# Antibody Fv variants against leucine-responsive regulatory protein

Target, leucine-responsive regulatory protein: MSIINVDRYDLALLTELQRDGHITNSALGQKVHLSTSQISRRVQRLEEAHVIERYTAVLDPAVVGLGVTAFTTVTLDRQGETRGELFEKLVETMPEVTECFSITGEADYILRIVAPDLAAFSEFMMTRLLRLPGVTNVKSNITLKKVKQSHELPLEHVMQPVKSHQRIKFSQ

Starting Fv, with the heavy chain (HC) and light chain (LC) each numbered sequentially: VH: EVQLVESGGGLVQPGGSLRLSCAASGFTISIYNMSWVRQAPGKGLEWVSLIRKTEGSTYYADSVKGRFTISRDNSKNTLYLQMNSLRAEDTAVYYCAREGGKYYPLAFGVWGQGTLVTVSS VL: DIQMTQSPSSLSASVGDRVTITCQASQDILSFLNWYQQKPGKAPKLLIYDATKLETGVPSRFSGSGSGTDFTFTISSLQPEDIATYYCQQNVLFTETFGQGTKVEIK

This is the structural model for those sequences.
């Protein structure tokens, strides 16, 4: 993929779009001091370059009745090279698992799991997750309070001189 | 309705290149694992390549590794197969297939009708 | 790579006969095996997933069994519309593989 050049206006409009993806081009133009036509062209360019991956709605879990969020670490047995791939394929089929990462350390994966209540969470754990092939250890931490959850990525580092690993280059 | 439509097949000389397209409708391509599967005339099915949903890791059959590249364009909801250094044994009907669904999460439940690629001098 | 060996390569049977096709994996694939039907000039159609489960709208005369490395596909009473080639396929890995296929014909 080619490197894409961005300027301070591109960074400003990315910042605003991360806060309100539903913002009109007119309102965005007022905030970043660009015409509506400039906003339209820049946003389209950023979308085509996949700097903006997609737009989505963020729902309030309480309103939709999801009262439990847990972070669960999973350890797999090391029998055969297929265990990790199979685990990942099966997790992809579980809507209760909203995030799954391969991690360093003693556990192999960490999952973010949502459920309506503890009974539903326990049922998911017992009937689905723990029954996956190769699972040898599972440790769940149920969240008590959402202190911070941000979907906004910081962009200040982009204004620094280009490093060889970046797909994005700042100009001006 | 859920559909996959392949295009871009044709006649090409050995050593040539061709890009196949698979237009998806009725679903968002990036949230499913997608594959190319081919079938030489009178022969069986051969899995060619897969691109994973979301993060987009790619996998290839040994027979095409280094010559073929699977990709997708999420803004056009389209899967691609770039085929380089084509050989006579690459002659086949190429199918686009979606992995997954509500009741068959890991099987190929949705297939296109295929596009013919012929590699001959 | 996981090799999938199907047998027989072809068979002929009469309407009403029980037809059995086997599929052997080169390593343990648990129950992650699917069966497809392909009629001439058409795309494959999923019949059975996870070794034993029928896809929606598939007639009950079709069934699958097995786990590990040895799998069996059965048509309990062959019908004229069942003339096709049948394929097994493992999906335990992202590098997926098909069996060679079994052509089924009516005598």
């Amino acid at each position: 993929m080619s490197i894409i050049n961005v300027d301070r206006y591109d960074l400003a409009l990315l910042t605003e779009l991360q806060r309100d993806g539903h913002i009109t081009n007119s309102a965005l133009g007022q905030k970043v001091h660009l015409s509506t036509s400039q906003i339209s062209r820049r946003v389209q360019r950023l979308e085509e370059a996949h700097v903006i991956e997609r737009y989505t709605a963020v729902l309030d879990p309480a309103v939709v009745g999801l009262g439990v969020t847990a972070f669960t670490t999973v350890t797999l047995d090391r029998q055969g090279e297929t265990r990790g791939e199979l685990f990942e394929k099966l997790v992809e089929t579980m809507p209760e698992v909203t995030e799954c990462f391969s991690i360093t350390g003693e556990a192999d994966y960490i999952l973010r799991i949502v459920a309506p209540d503890l009974a539903a969470f326990s049922e998911f754990m017992m009937t689905r997750l723990l029954r996956l092939p190769g699972v040898t250890n599972v440790k769940s931490n149920i969240t008590l309070k959402k202190v911070k959850q941000s979907h906004e990525l910081p962009l200040e580092h982009v204004m620094q001189p280009v490093k060889s690993h970046q797909r994005i280059k700042f100009s001006q | 309705e859920v559909q996959l439509v392949e295009s871009g097949g044709g006649l090409v000389q050995p050593g040539g290149s061709l890009r196949l397209s698979c237009a998806a409708s009725g679903f968002t391509i990036s949230i499913y694992n997608m594959s190319w599967v081919r079938q030489a005339p009178g022969k069986g099915l051969e899995w060619v390549s897969l691109i994973r949903k979301t993060e987009g890791s790619t996998y290839y059959a040994d027979s095409v590794k280094g010559r073929f590249t699977i990709s997708r364009d999420n803004s056009k909801n389209t899967l691609y197969l770039q085929m380089n250094s084509l050989r006579a044994e690459d002659t086949a009907v190429y199918y686009c297939a979606r992995e997954g669904g509500k009741y068959y999460p890991l099987a190929f439940g949705v297939w296109g009708q295929g596009t013919l690629v012929t590699v001959s001098s | 790579d996981i090799q999938m060996t199907q047998s027989p390569s072809s068979l002929s049977a009469s309407v009403g006969d029980r037809v059995t096709i086997t599929c052997q994996a080169s390593q343990d694939i648990l129950s992650f095996l699917n069966w497809y039907q392909q009629k001439p000039g058409k795309a494959p159609k999923l019949l059975i997933y996870d070794a034993t489960k029928l896809e929606t709208g598939v007639p009950s005369r079709f069934s699958g069994s097995g786990s590990g490395t040895d799998f069996t596909f059965t048509i309990s009473s062959l019908q004229p519309e069942d003339i096709a080639t049948y394929y097994c396929q493992q999906n335990v890995l992202f590098t997926e593989t098909f069996g060679q296929g079994t052509k089924v014909e009516i005598k």

All structures and binding outcomes reported here were predicted by computation, not measured.

## The light-chain loops

The first mutant carried isoleucine in place of LC Leu30, in CDR-L1, and its predicted binding was reduced relative to the starting design. Neither could be placed reliably on the target, so no contact accounted for the effect of moving the side chain's branch point.

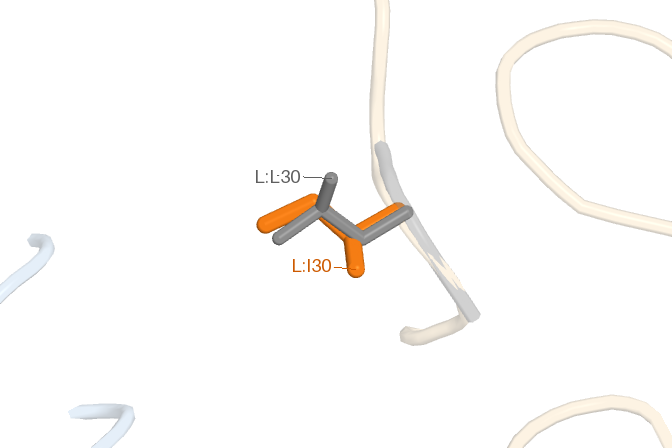
Isoleucine (orange) in place of LC Leu30 (gray), with the parent laid onto the mutant's pose and no target residue (blue in close-ups) near enough to draw. Here and below, any dashes link polar atoms that lie close in one sampled model; the discussion ignores those that don't recur across predictions.

Leucine in place of LC Glu96, in CDR-L3, also reduced predicted binding. The replacement removed a negative charge, but the binding mode remained too uncertain to identify a lost partner.

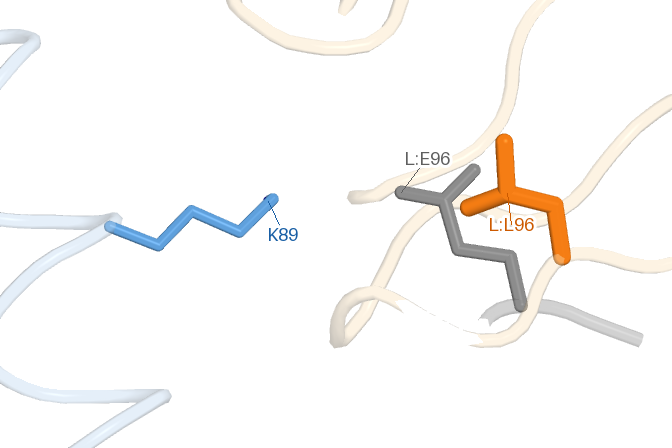
Leucine in place of LC Glu96, shown with target Lys89.

With proline in place of LC Leu93, in the same loop, predicted binding was again reduced. Proline restricts the backbone and lacks an amide hydrogen, though without a dependable pose neither property could be tied to the result.

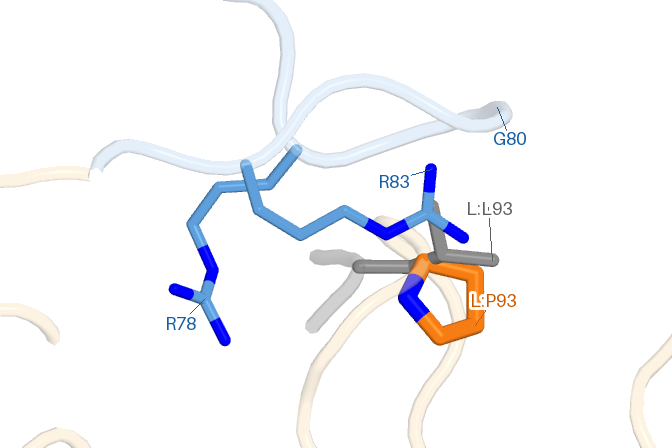
Proline in place of LC Leu93, with the parent laid onto the mutant's pose near target Arg78, Gly80 and Arg83.

Serine in place of LC Asn91, also in CDR-L3, improved predicted binding. The Fv now adopted a defined pose, in which the backbone of LC Ser91 formed a hydrogen bond to Lys89 on a target helix. Since the bond came from the main chain, the smaller side chain may have helped by letting the loop settle against that helix. This mutant became the parent.

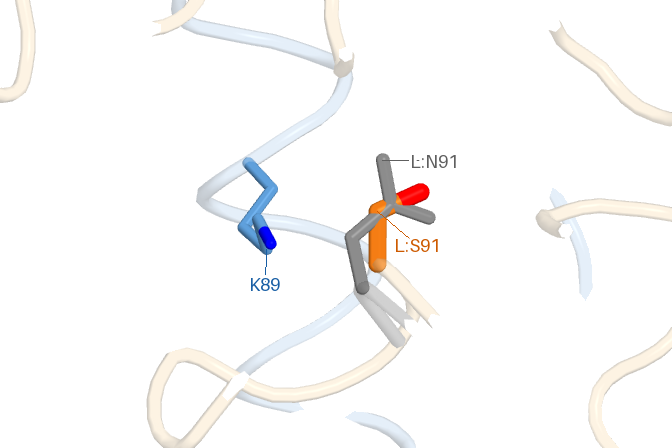
Serine in place of LC Asn91, shown with target Lys89.

## The helix around target Lys89

Predicted binding was sharply reduced by aspartate in place of HC Glu99, in CDR-H3. The glutamate had formed a salt bridge with target Lys89, whereas the mutant had no reliable pose. Aspartate keeps the charge but is one methylene shorter, which suggested that the acid needed its full reach.

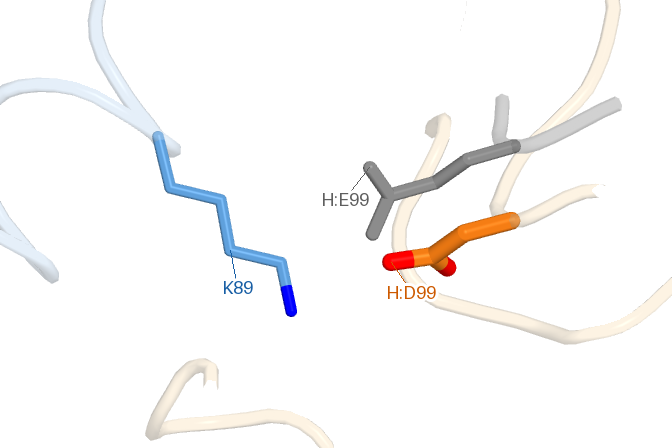
Aspartate in place of HC Glu99, shown with target Lys89.

Lysine in place of LC Phe94, in CDR-L3, greatly reduced predicted binding. The phenylalanine had rested against target Glu85 and Lys89, with a hydrogen bond from its backbone to Glu85. The mutant could not be docked with confidence. Despite the nearby acid, the site appeared to suit a ring lying along the hydrocarbon parts of these side chains better than a second positive charge beside target Lys89.

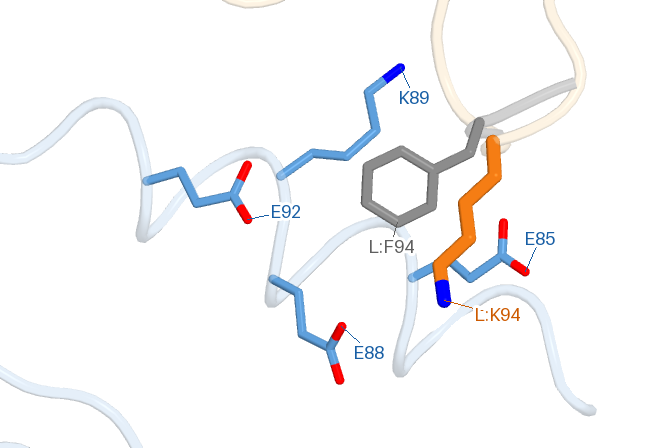
Lysine in place of LC Phe94, laid onto the parent's pose with target Glu85, Glu88, Lys89 and Glu92.

## CDR-H1 and CDR-L2

The next mutant combined arginine in place of HC Ser30 with serine in place of LC Thr52, and predicted binding was improved. Neither original residue had made a persistent target contact, nor did LC Ser52. HC Arg30, in CDR-H1, lay against Arg54 in a target loop, bringing two positive charges together. Arginines can stack their flat guanidinium groups despite the repulsion, but that was only a possible explanation, and neither replacement was tested alone. Both were carried into the new parent.

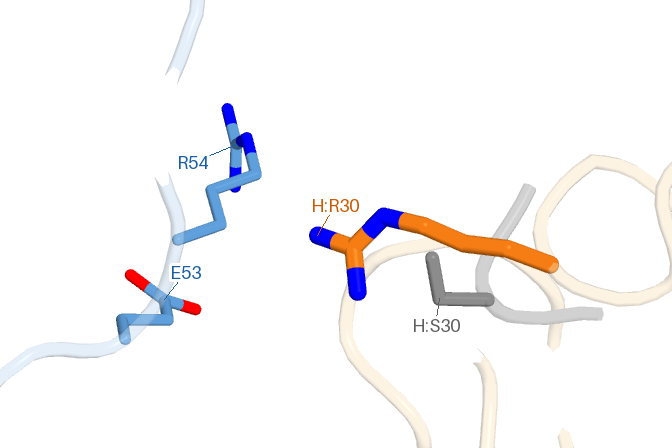
Arginine in place of HC Ser30, shown with target Glu53 and Arg54.

## CDR-H3 and the surrounding loops

Leucine in place of HC Phe108 produced a large reduction in predicted binding. The phenylalanine had no lasting contact with the target, yet the mutant lost its defined pose. Target contacts did not explain this, although a ring at the base of CDR-H3 may support the loop or the pairing of the two chains.

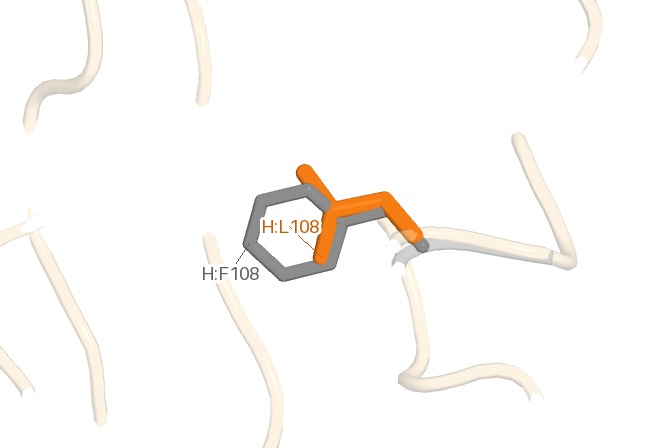
Leucine in place of HC Phe108, laid onto the parent's pose with no target residue near enough to draw.

When tryptophan in place of HC Leu106 was paired with glycine in place of LC Leu30, predicted binding was strongly reduced. HC Leu106 had fitted against target Lys89 and Leu90, and LC Leu30 against target Pro133. The mutant's placement was uncertain. The bulky indole may have crowded the helix, or glycine may have left the proline uncovered, but the two effects could not be separated.

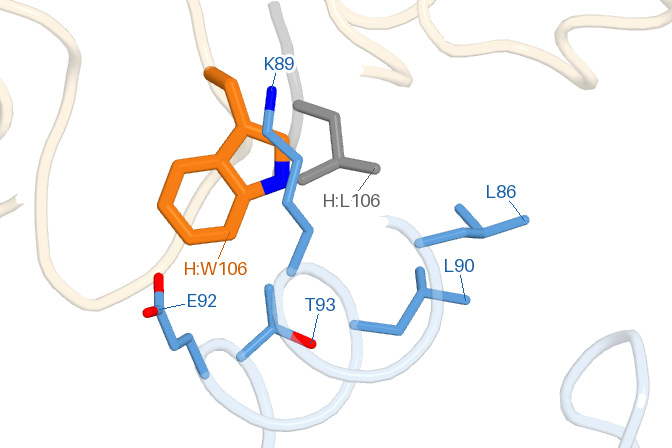
Tryptophan in place of HC Leu106, shown with target Leu86, Lys89, Leu90, Glu92 and Thr93.

A mutant with tyrosine in place of HC Arg30 and leucine in place of HC Tyr59 showed greatly reduced predicted binding. In the parent, the arginine had lain against target Arg54, while the CDR-H2 tyrosine only grazed target Glu85. No convincing pose remained. Removing the like-charge pair was thus not enough to help this mutant, though either replacement could have caused the loss.

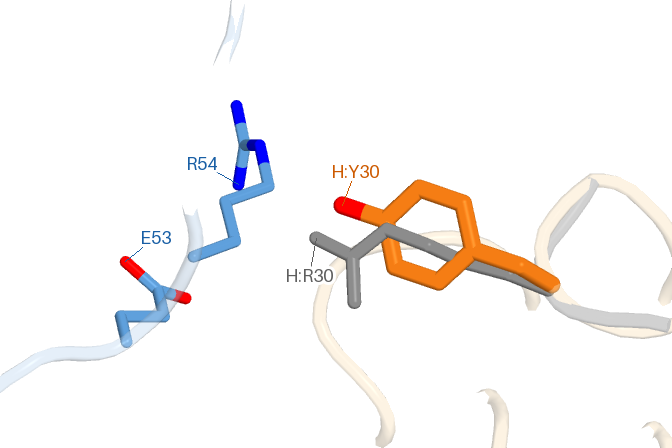
Tyrosine in place of HC Arg30, laid onto the parent's pose with target Glu53 and Arg54.

## The light-chain face

Leucine in place of LC Gln27, together with tyrosine in place of LC Glu96, reduced predicted binding substantially. The glutamine had made only marginal contact with target Thr82, but the glutamate had supplied a second salt bridge to target Lys89. The mutant had no settled binding mode. Loss of the acid was the likelier cause, an inference consistent with the earlier reduction when leucine alone replaced it.

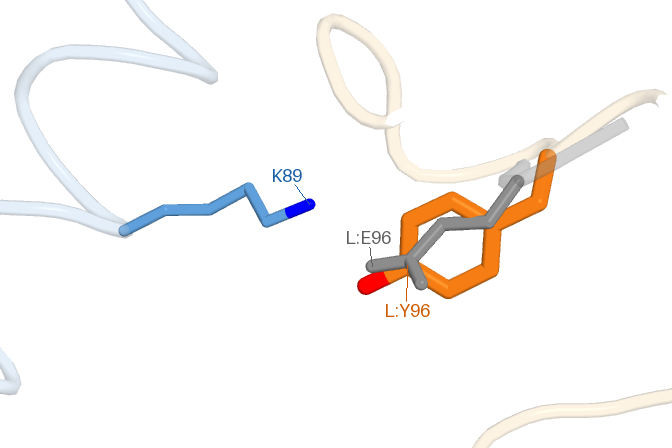
Tyrosine in place of LC Glu96, laid onto the parent's pose with target Lys89.

Predicted binding was also much reduced with leucine in place of LC Phe32 and glutamine in place of LC Val92. The phenylalanine had covered target Leu86 and Leu90, and the valine had touched target Thr82 and Leu86. The mutant could not be positioned reliably. This largely nonpolar strip of helix probably suited the broad ring and compact hydrophobic group better than a smaller leucine and a polar amide, although the share of each was unknown.

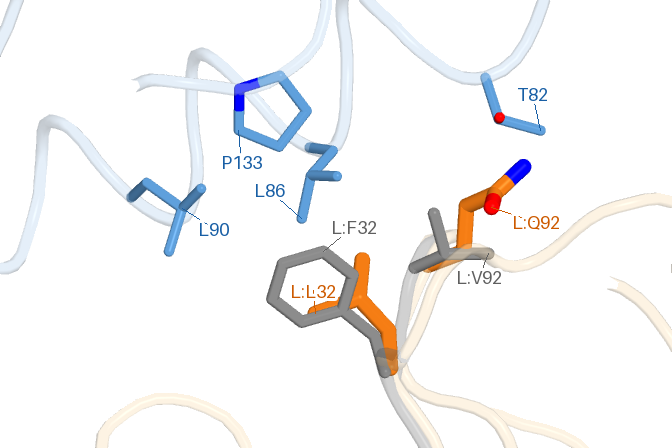
Leucine in place of LC Phe32 and glutamine in place of LC Val92, laid onto the parent's pose with target Thr82, Leu86, Leu90 and Pro133.

## The heavy-chain loops near target Thr93

Leucine in place of HC Ile31, combined with lysine in place of HC Pro105, improved predicted binding by a large margin. HC position 31 made no consistent target contact before or after. The CDR-H3 proline had leaned on target Thr93, a contact the lysine did not keep.

The gains appeared elsewhere. HC Tyr103 formed a backbone-to-backbone hydrogen bond with target Thr93 and another hydrogen bond to target Glu96, while HC Arg52 came to rest against target Glu88. Removing the proline may have freed CDR-H3 to fit the end of the helix, but neither replacement was isolated. The double mutant became the parent.

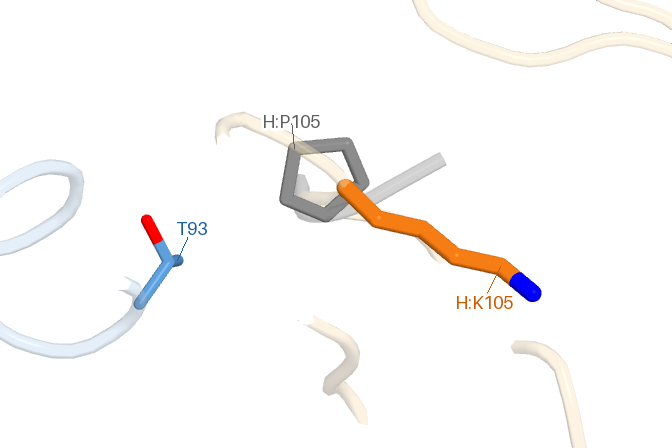
Lysine in place of HC Pro105, shown with target Thr93.

## CDR-L1 and the CDR2 loops

Predicted binding was essentially unchanged with isoleucine in place of LC Leu30 and threonine in place of LC Lys53. Isoleucine preserved the nonpolar contact with target Pro133, and neither residue at LC position 53 engaged the target steadily. Isoleucine alone had been unfavorable in the starting design, so its effect may have depended on the surrounding sequence. The parent was retained.

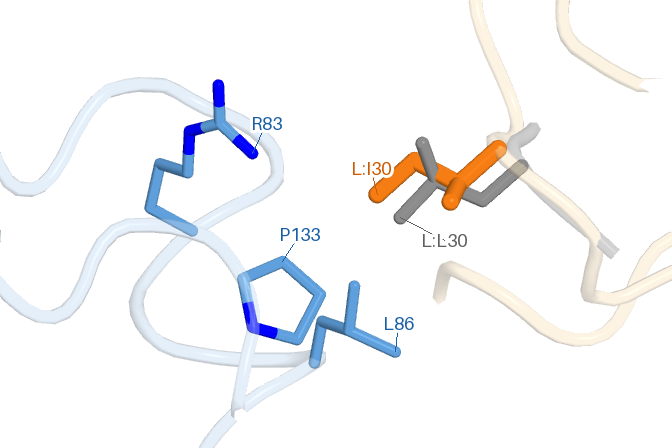
Isoleucine in place of LC Leu30, shown with target Arg83, Leu86 and Pro133.

Valine in place of HC Thr54, accompanied by isoleucine in place of LC Leu30, markedly reduced predicted binding. The isoleucine again met target Pro133, while the threonine's faint contact with target Glu92 disappeared. Comparison with the preceding mutant cast suspicion on the valine, which has a methyl group where threonine has a hydroxyl. It was not tested alone, however, and so slight a contact did not explain the size of the loss.

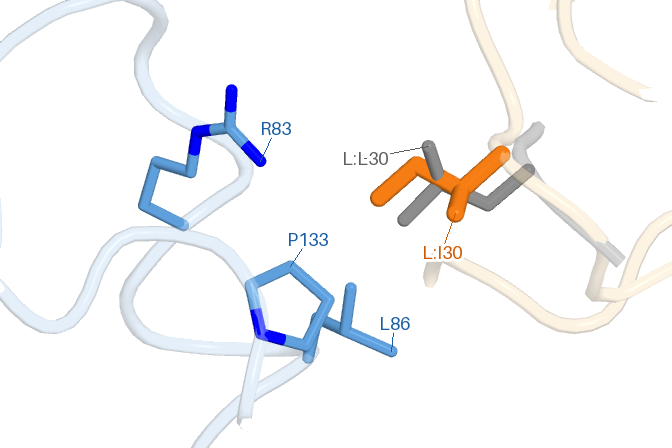
Isoleucine in place of LC Leu30 in the mutant also carrying HC Val54, shown with target Arg83, Leu86 and Pro133.

## The interface as a whole

The best design carried HC Arg30, Leu31 and Lys105 together with LC Ser52 and Ser91. Its predicted binding was greatly improved over the start, and its interface was modelled with moderate confidence.

Final Fv: VH: EVQLVESGGGLVQPGGSLRLSCAASGFTIRLYNMSWVRQAPGKGLEWVSLIRKTEGSTYYADSVKGRFTISRDNSKNTLYLQMNSLRAEDTAVYYCAREGGKYYKLAFGVWGQGTLVTVSS VL: DIQMTQSPSSLSASVGDRVTITCQASQDILSFLNWYQQKPGKAPKLLIYDASKLETGVPSRFSGSGSGTDFTFTISSLQPEDIATYYCQQSVLFTETFGQGTKVEIK

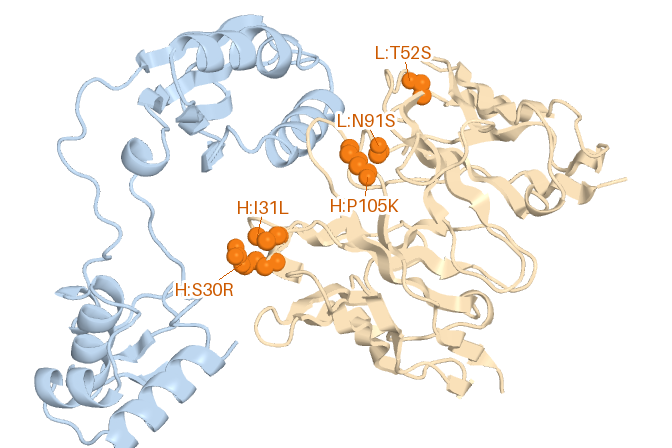
The final complex, with the target in pale blue, the Fv in pale orange and side chains that differ from the start as orange spheres.

The predictions favored a binder organized around target Lys89. Glutamates at HC 99 and LC 96 formed salt bridges with it, and the backbones of LC Ser91 and Leu93 added hydrogen bonds, with the small serine preferred to asparagine. The neighboring target acids took basic and polar partners: HC Arg52 bridged to Glu88 and Glu92, and HC Asn33 and Lys53 hydrogen-bonded to the latter.

The rest of the site favored hydrophobic and aromatic cover. LC Phe32, Val92, Leu93 and Phe94, with HC Leu106, lined the target helix from Thr82 to Leu90, and an aliphatic residue at LC 30 met target Pro133. HC Tyr103 and Tyr104 both hydrogen-bonded to target Thr93 through their backbones, the first also reaching target Pro95, Glu96 and Arg128 and the second target Leu90, Arg128 and Leu132.

The predictions argued against shortening HC Glu99, removing the charge of LC Glu96, putting lysine at LC 94 or proline at LC 93, and trading the ring of HC Phe108 for leucine. With less certainty, because the replacements came in pairs, they also disfavored proline at HC 105, valine at HC 54, and large changes of size or polarity among the side chains covering the target's nonpolar strip.